The target is a Fido domain-containing protein from Deinococcus.

Target sequence: MTVYLTPGQVTALHDRALARYGGTPGLRDPGALASALAQPAMEAFGMQLYPSLPEKGAAYLFFLARNHPFVDGNKRTAYAASAIFLMVNGAGLSGPDDAVFTLVLDTAQGKHPDPRAVADALRPLVTLP

Starting minibinder: VEEELRRAFEALLRRWRRRSSGRFSFFFPPSDLFEVYFEELRKEGDEAAARRLRRFRRALRRR

A model of the two together, with the target as the first chain:
């Protein structure tokens, strides 16, 4: 059974990012946050849209960075949510030092058109349990 | 229940450190990331904490 993140957990990650690195506080779009956090567990026709841990991690990253639910700190929050999700499910992240950083920036800039493209880029960086 | 949850969480964190490389510091210091998550996890009620503990233990069994 997969461990998913709650809105409270993601909001706390965001608030710590602002406290540490600055930025304007605020939840700009609560619906955008709720929508982003529902995606990793989403099913259609009784089948998971994101069945694997890398795909679920990519969904957190993609939808938080692209839905832009907060005034600031969306990129850092998207990164943190994806990393924590993988960790609590027994996975790891491995790769060049800035690989995940670059993936977050590219996602926010629209260079990955959908969560599948993000998952393809993330999968080689994930160490599965 | 809380003490057991902390131990299971710390075991998952040790596994993550063994299975991970590279740096995460440009977005978050690793200690901040995991501390924040666990602090929020502790605020959940007893029933949610028990479900979380079972899920952590299941994740740990998958070596």
């Amino acid at each position: 059974m997969t461990v998913y993140l709650t809105p409270g957990q993601v909001t706390a990650l965001h608030d710590r990012a602002l406290a540490r690195y600055g930025g304007t506080p605020g939840l700009r779009d609560p619906g955008a946050l709720a929508s982003a956090l529902a995606q990793p567990a989403m099913e259609a026709f009784g089948m998971q849209l994101y069945p694997s841990l890398p795909e679920k991690g990519a969904a957190y990253l993609f939808f938080l960075a692209r839905n832009h639910p907060f005034v600031d700190g969306n990129k850092r929050t998207a990164y943190a949510a994806s990393a924590i999700f993988l960790m609590v499910n027994g996975a790891g992240l491995s790769g060049p030092d800035d690989a995940v950083f670059t993936l977050v920036l590219d996602t926010a800039q629209g260079k990955h058109p959908d969560p599948r493209a993000v998952a393809d880029a993330l999968r080689p960086l994930v160490t599965l349990p | 229940v809380e003490e057991e949850l902390r131990r299971a969480f710390e075991a998952l964190l040790r596994r993550w450190r063994r299975r991970s490389s590279g740096r995460f510091s440009f977005f978050f210091p690793p200690s901040d990331l995991f501390e924040v998550y666990f602090e929020e996890l502790r605020k959940e009620g007893d029933e949610a904490a028990a479900r979380r503990l079972r899920r952590f233990r299941r994740a740990l069994r998958r070596r």

The structures and binding effects below may be plausible, but they were computed, not measured.

The first mutant changed binder Phe34 to His, in helix 2, and predicted affinity held about steady. Phe had rested against target Ile84 and Met87, whereas His made no lasting contact. Binder Leu13 picked up target Met87, which may have compensated. The starting design was retained.

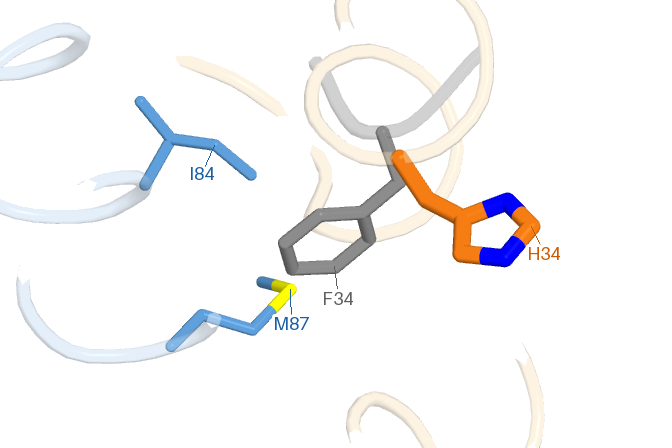
Phe34 to His beside target Ile84 and Met87, with the old side chain gray, the new one orange and target residues blue. Each close-up shows one of several predicted models, with close polar atoms joined by dashes; a bond that most other predictions lack is treated as absent in the text.

Leu12 to Asp, in helix 1, decreased predicted affinity. Leu had covered target Val88, and the mutant could not be placed reliably on the target. A carboxylate is costly to strip of water and probably suited this greasy spot poorly, so Leu stayed.

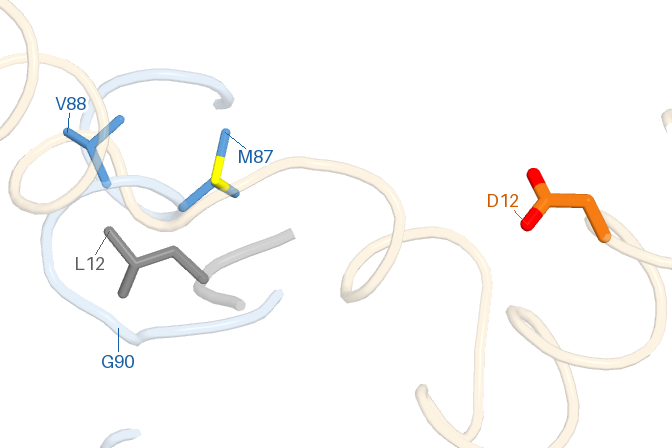
Leu12 to Asp, overlaid on the earlier pose, with target Met87, Val88 and Gly90.

With Ser21 to Asn, in the binder's loop, predicted affinity was essentially unchanged. Asn preserved the hydrogen bonds to the backbone of target Leu93 and Gly95, while the bond to Ser94 became simple packing. The Leu93 bond joins two backbones, which may explain the tolerance. Ser was kept.

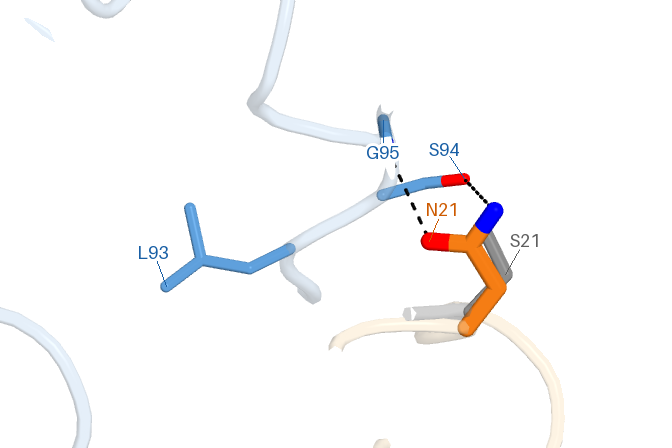
Ser21 to Asn alongside target Leu93, Ser94 and Gly95.

Combining Arg19 to His, Ser20 to Leu, Val36 to Gly and Glu40 to Lys decreased predicted affinity. Binder Arg19 and Ser20 had hydrogen-bonded to the target backbone at Gly90 and Leu93, while the two helix 2 residues lay around target Ala12. No dependable pose emerged, and the set was dropped with no single culprit identifiable.

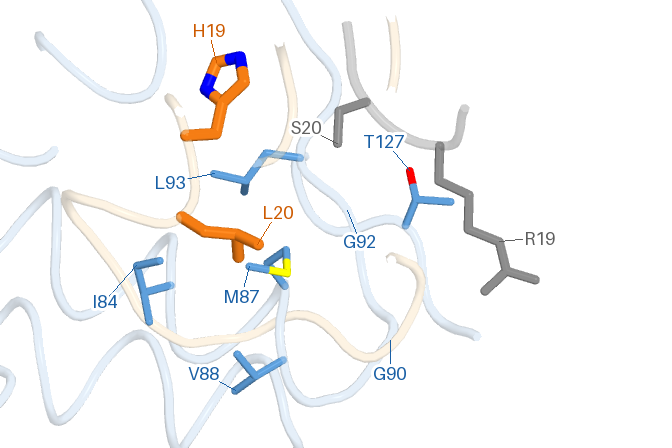
Arg19 to His and Ser20 to Leu, overlaid on the earlier pose, near target Gly90, Leu93 and Thr127.

Leu33 to Arg, in helix 2, brought a decrease in predicted affinity and was discarded. Leu had sat against target Ala80. The mutant had no clear binding mode, plausibly because that nonpolar surface could not accommodate a long, charged side chain.

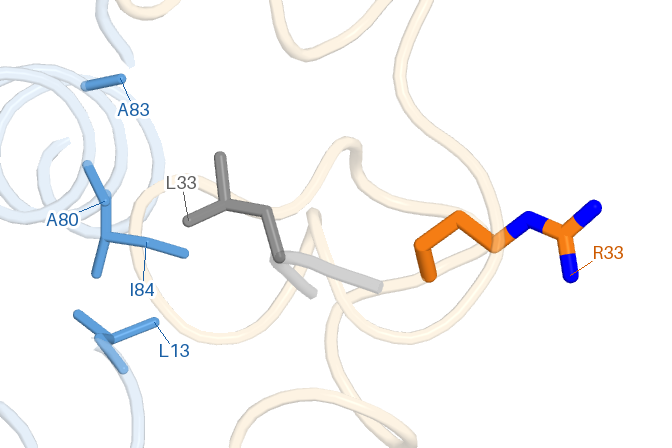
Leu33 to Arg, overlaid on the earlier pose, with target Leu13, Ala80, Ala83 and Ile84.

The next mutant carried Ser20 to Asn, Phe26 to Gln, Glu40 to Leu and Arg52 to Met, and its predicted affinity decreased. The original residues had touched target Leu93, Phe101, the helix around Gln9, and Val3, respectively. With the mutant's placement uncertain, their effects could not be separated, and none was adopted.

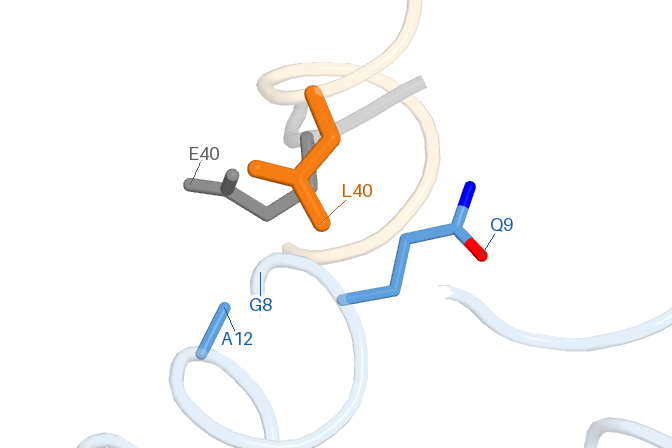
Glu40 to Leu facing target Gly8, Gln9 and Ala12.

Arg63 to Gln, at the binder's C-terminus, increased predicted affinity. Arg had no persistent partner and Gln only grazed target Pro129, so the contacts explain little. Removing a charge from an arginine-rich stretch may have helped. This became the best design so far.

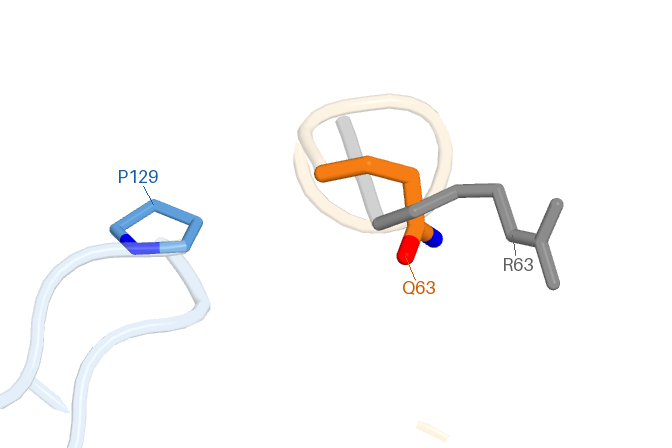
Arg63 to Gln near target Pro129.

On that background, Ser20 to Asn alone decreased predicted affinity. This loop serine had nestled against target Leu93 and hydrogen-bonded to its backbone, and the mutant gave no trustworthy pose. Asn is also polar, so size or bonding geometry may have mattered. Ser remained.

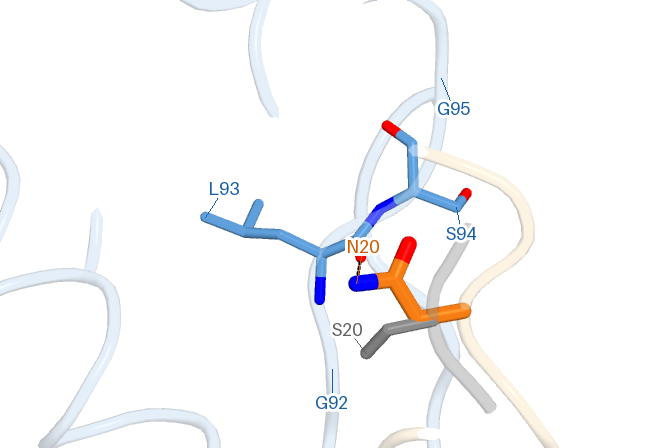
Ser20 to Asn beside target Gly92 through Gly95.

Changing Arg62 to Lys, in helix 3, decreased predicted affinity despite preserving the charge. Arg had brushed target Met1, Thr2 and Pro129, but Lys reached only Pro129. Elsewhere, binder Phe34 left target Ile84 and Met87 while binder Phe9 gained target Val88, suggesting a shift in helix packing. Arg was retained.

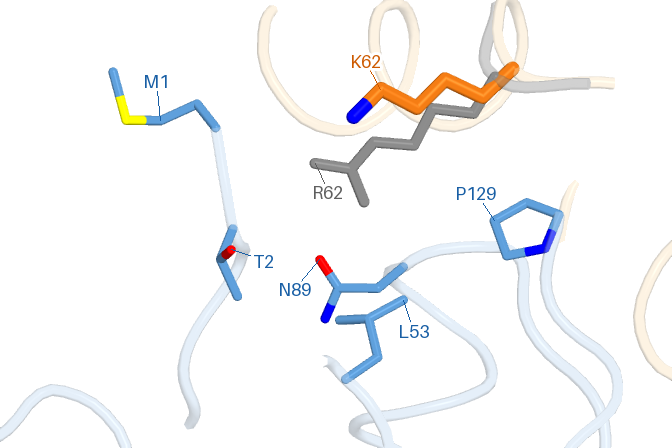
Arg62 to Lys with target Met1, Thr2 and Pro129.

For Tyr37 to Val, in helix 2, predicted affinity decreased. Tyr had spanned target Leu5, Gln9, Ile84 and Val88, of which Val kept Gln9 and Ile84. Binder Arg19 also lost its hydrogen bond to target Gly90. Val was probably too short to bridge the patch, and Tyr stayed.

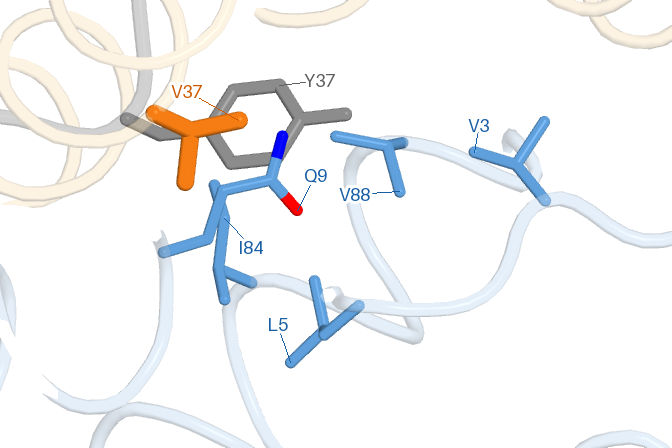
Tyr37 to Val among target Leu5, Gln9, Ile84 and Val88.

Together, Phe9 to Leu, Leu33 to Ile, Lys43 to Arg and Arg55 to Glu increased predicted affinity. Binder Ile33 reached target Leu13 and Ile84 as well as Ala80. Binder Leu9 only skimmed target Val88, leaving target Met87 to the binder's Leu13. The new Arg43 made no steady contact, and Glu55 still lay against target Val3. Fuller hydrophobic packing at position 33 is a plausible cause, though it was not isolated. All four entered the best design so far.

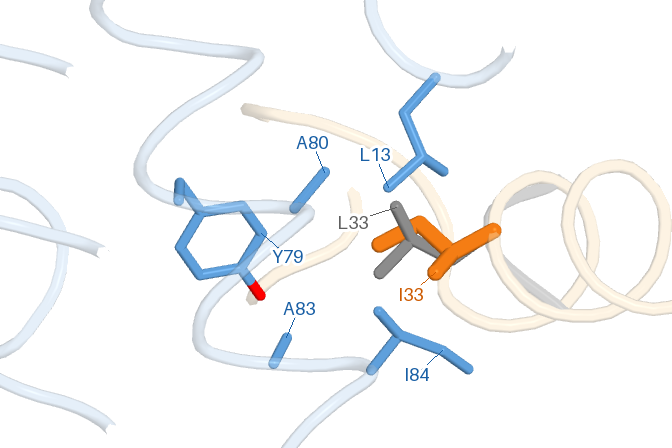
Leu33 to Ile among target Leu13, Ala80 and Ile84.

Ser20 to Asn, made in this updated design, decreased predicted affinity and was rejected. Here Asn kept the serine's contacts with target Leu93, but its neighbours suffered. Binder Trp16 lost target Leu86, and binder Arg19 and Ser21 lost backbone hydrogen bonds to target Thr127 and Leu93. The larger side chain may have nudged the whole segment out of position.

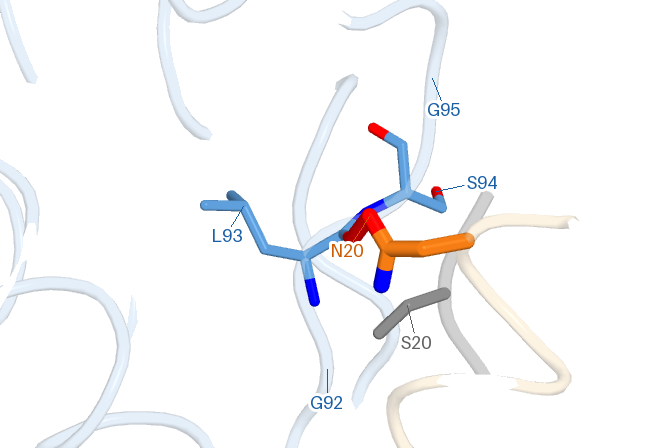
Ser20 to Asn with target Gly92, Leu93, Ser94 and Gly95.

Phe27 to Ile, Phe28 to Met, Asp32 to Glu and Arg52 to Tyr jointly produced a large increase in predicted affinity. The two loop residues touched less than the rings had, with Ile27 still on target Tyr79 and Phe101, and Met28 on target Arg16 and Ala17. Binder Glu32 kept the salt bridge to target Arg20 but not Arg16. Binder Tyr52 stayed on target Val3 and traded a hydrogen bond to the Tyr4 backbone for one to Gln9, while binder Glu55 gained target Met1. These mixed changes do not readily explain so large a gain. The whole set was carried forward.

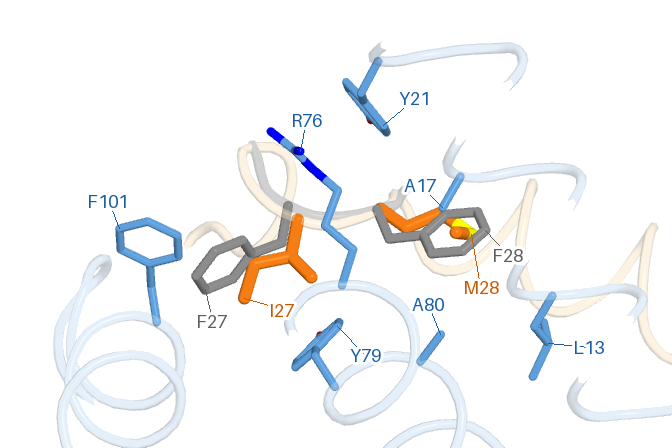
Phe27 to Ile and Phe28 to Met near target Ala17, Tyr21, Tyr79 and Phe101.

Phe34 to Val sharply decreased predicted affinity, so Phe was kept. By now Phe had no stable target contact, and Val just brushed target Ile84. Elsewhere, contacts rearranged, with binder Leu13 losing target Met87 and binder Tyr52 losing its bond to target Gln9. Since His was tolerated earlier, a ring may support the binder's helix 2 better than a short, beta-branched side chain.

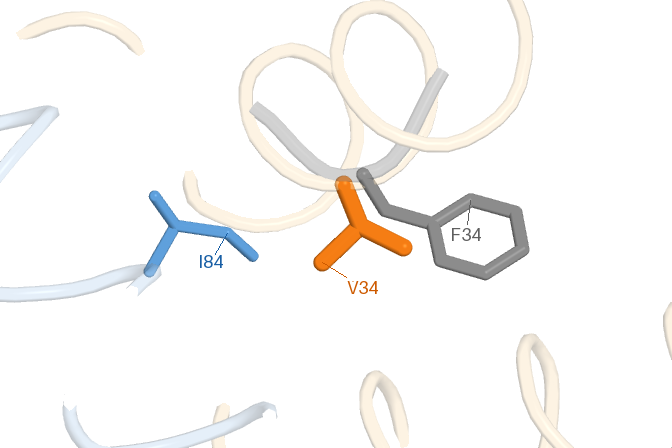
Phe34 to Val next to target Ile84.

After Ala59 to Val, in helix 3, predicted affinity increased, giving a new best design so far. Both residues leaned on target Asn89, and the bulkier Val may have filled the space more snugly. Binder Arg19 and Ser21 also gained backbone hydrogen bonds to target Ser94, although binder Glu55 let go of target Met1.

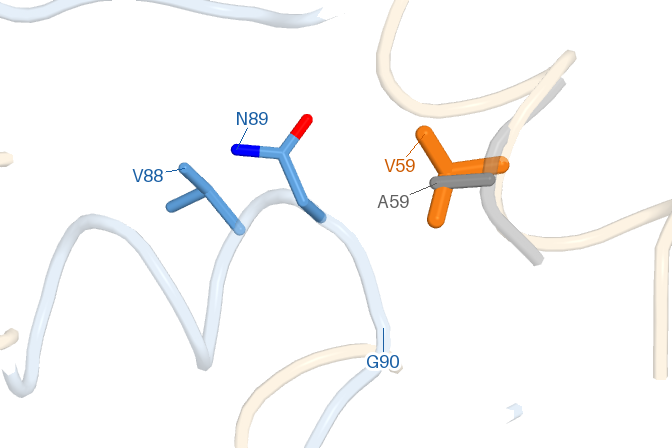
Ala59 to Val beside target Val88, Asn89 and Gly90.

One helical turn away, Phe56 to Leu caused a large decrease in predicted affinity and was not kept. The ring had pressed against target Val3 and Val88, which Leu scarcely reached, and binder Glu55 lost Val3 too. Hydrophobicity alone was apparently not enough to bridge the two valines.

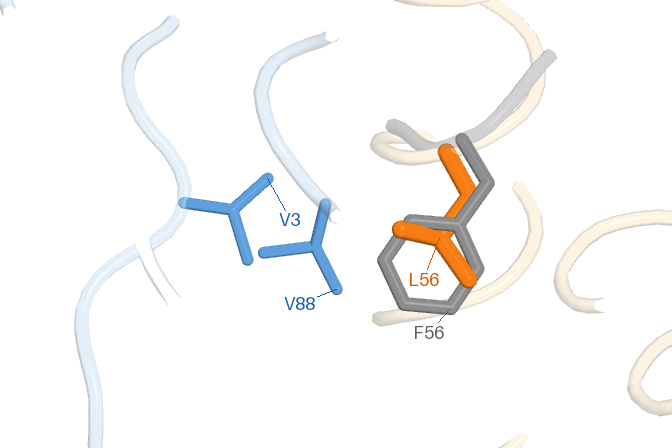
Phe56 to Leu with target Val3 and Val88.

A mutant with Arg15 to Lys, Ser20 to Ala, Phe24 to Leu and Glu32 to Ala showed greatly decreased predicted affinity. Binder Ala20 lost the hydrogen bond to target Leu93, and Ala32 lost salt bridges that Glu by then made with both target Arg16 and Arg20. Those losses may have outweighed a new bond from binder Lys15 to target Gly90 and closer packing of binder Leu24 around target Tyr79 and Val100. The set was dropped.

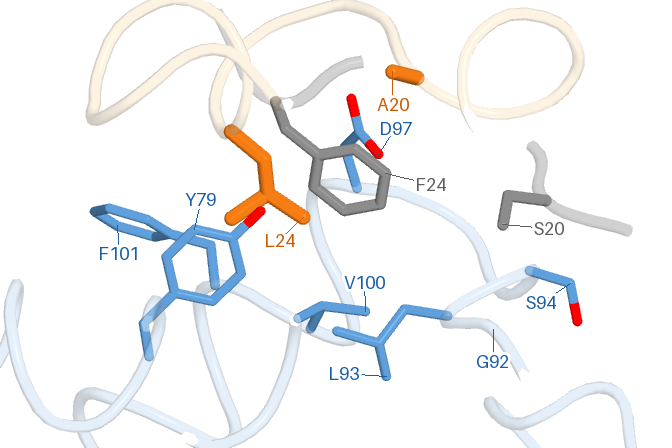
Phe24 to Leu and Ser20 to Ala near target Tyr79, Leu93, Val100 and Phe101.

With Trp16 to Phe, Arg19 to Ser, Ser20 to Val and Glu40 to Leu, predicted affinity decreased steeply, and no convincing pose was found. Binder Trp16 had covered target Ala83, Leu86, Met87, Gly92 and Leu93. Shrinking it while replacing the hydrogen-bonding side chains at 19 and 20 may have loosened that region, though changing Glu40 against the target helix could also have contributed. None was kept.

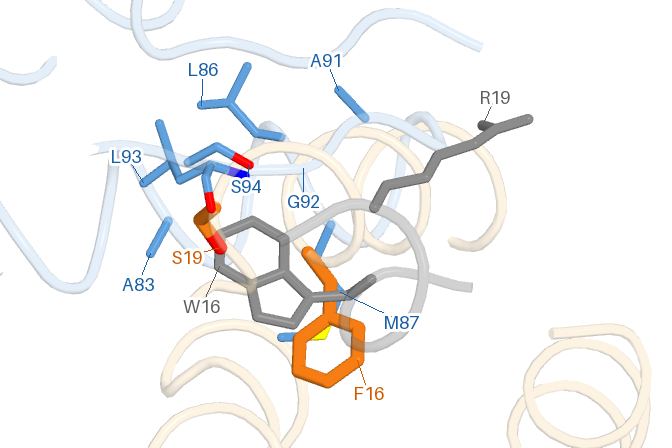
Trp16 to Phe and Arg19 to Ser, overlaid on the earlier pose, with target Leu86, Met87, Gly92 and Leu93.

The best design overall, with far higher predicted affinity than the start, combined Phe9 to Leu, Phe27 to Ile, Phe28 to Met, Asp32 to Glu, Leu33 to Ile, Lys43 to Arg, Arg52 to Tyr, Arg55 to Glu, Ala59 to Val and Arg63 to Gln.

Final sequence: VEEELRRALEALLRRWRRRSSGRFSFIMPPSEIFEVYFEELRREGDEAAARYLREFRRVLRRQ

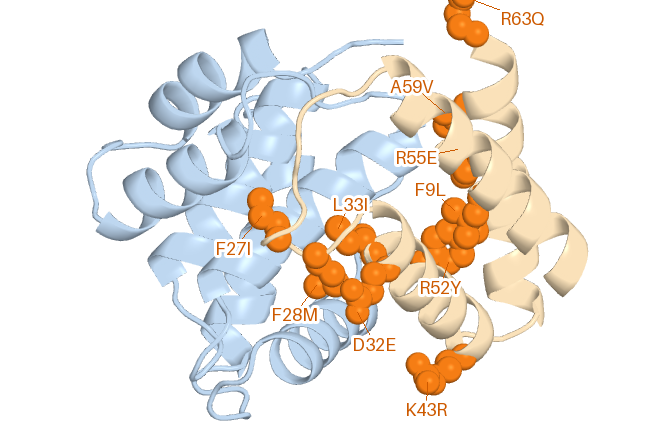
The final complex, with the target pale blue, the binder pale orange and side chains that differ from the start as orange spheres.

Against this target, the predictions favor a binder that covers the nonpolar surface from target Ala80 to Val88, using Leu12, Trp16, a hydrophobic residue such as Ile at 33, and full-sized aromatics at 37 and 56, with Val59 at the edge. They also favor Ser at binder position 20, where the loop hydrogen-bonds along the target backbone at Leu93. Support for an acidic residue at 32 facing target Arg16 and Arg20, for hydrophobic Ile27 and Met28, and for Tyr52 comes only from combined substitutions. The models disfavor charge at binder positions 12 and 33, smaller side chains at 37 and 56, Val at 34, Lys at 62, and even a modest enlargement of Ser20.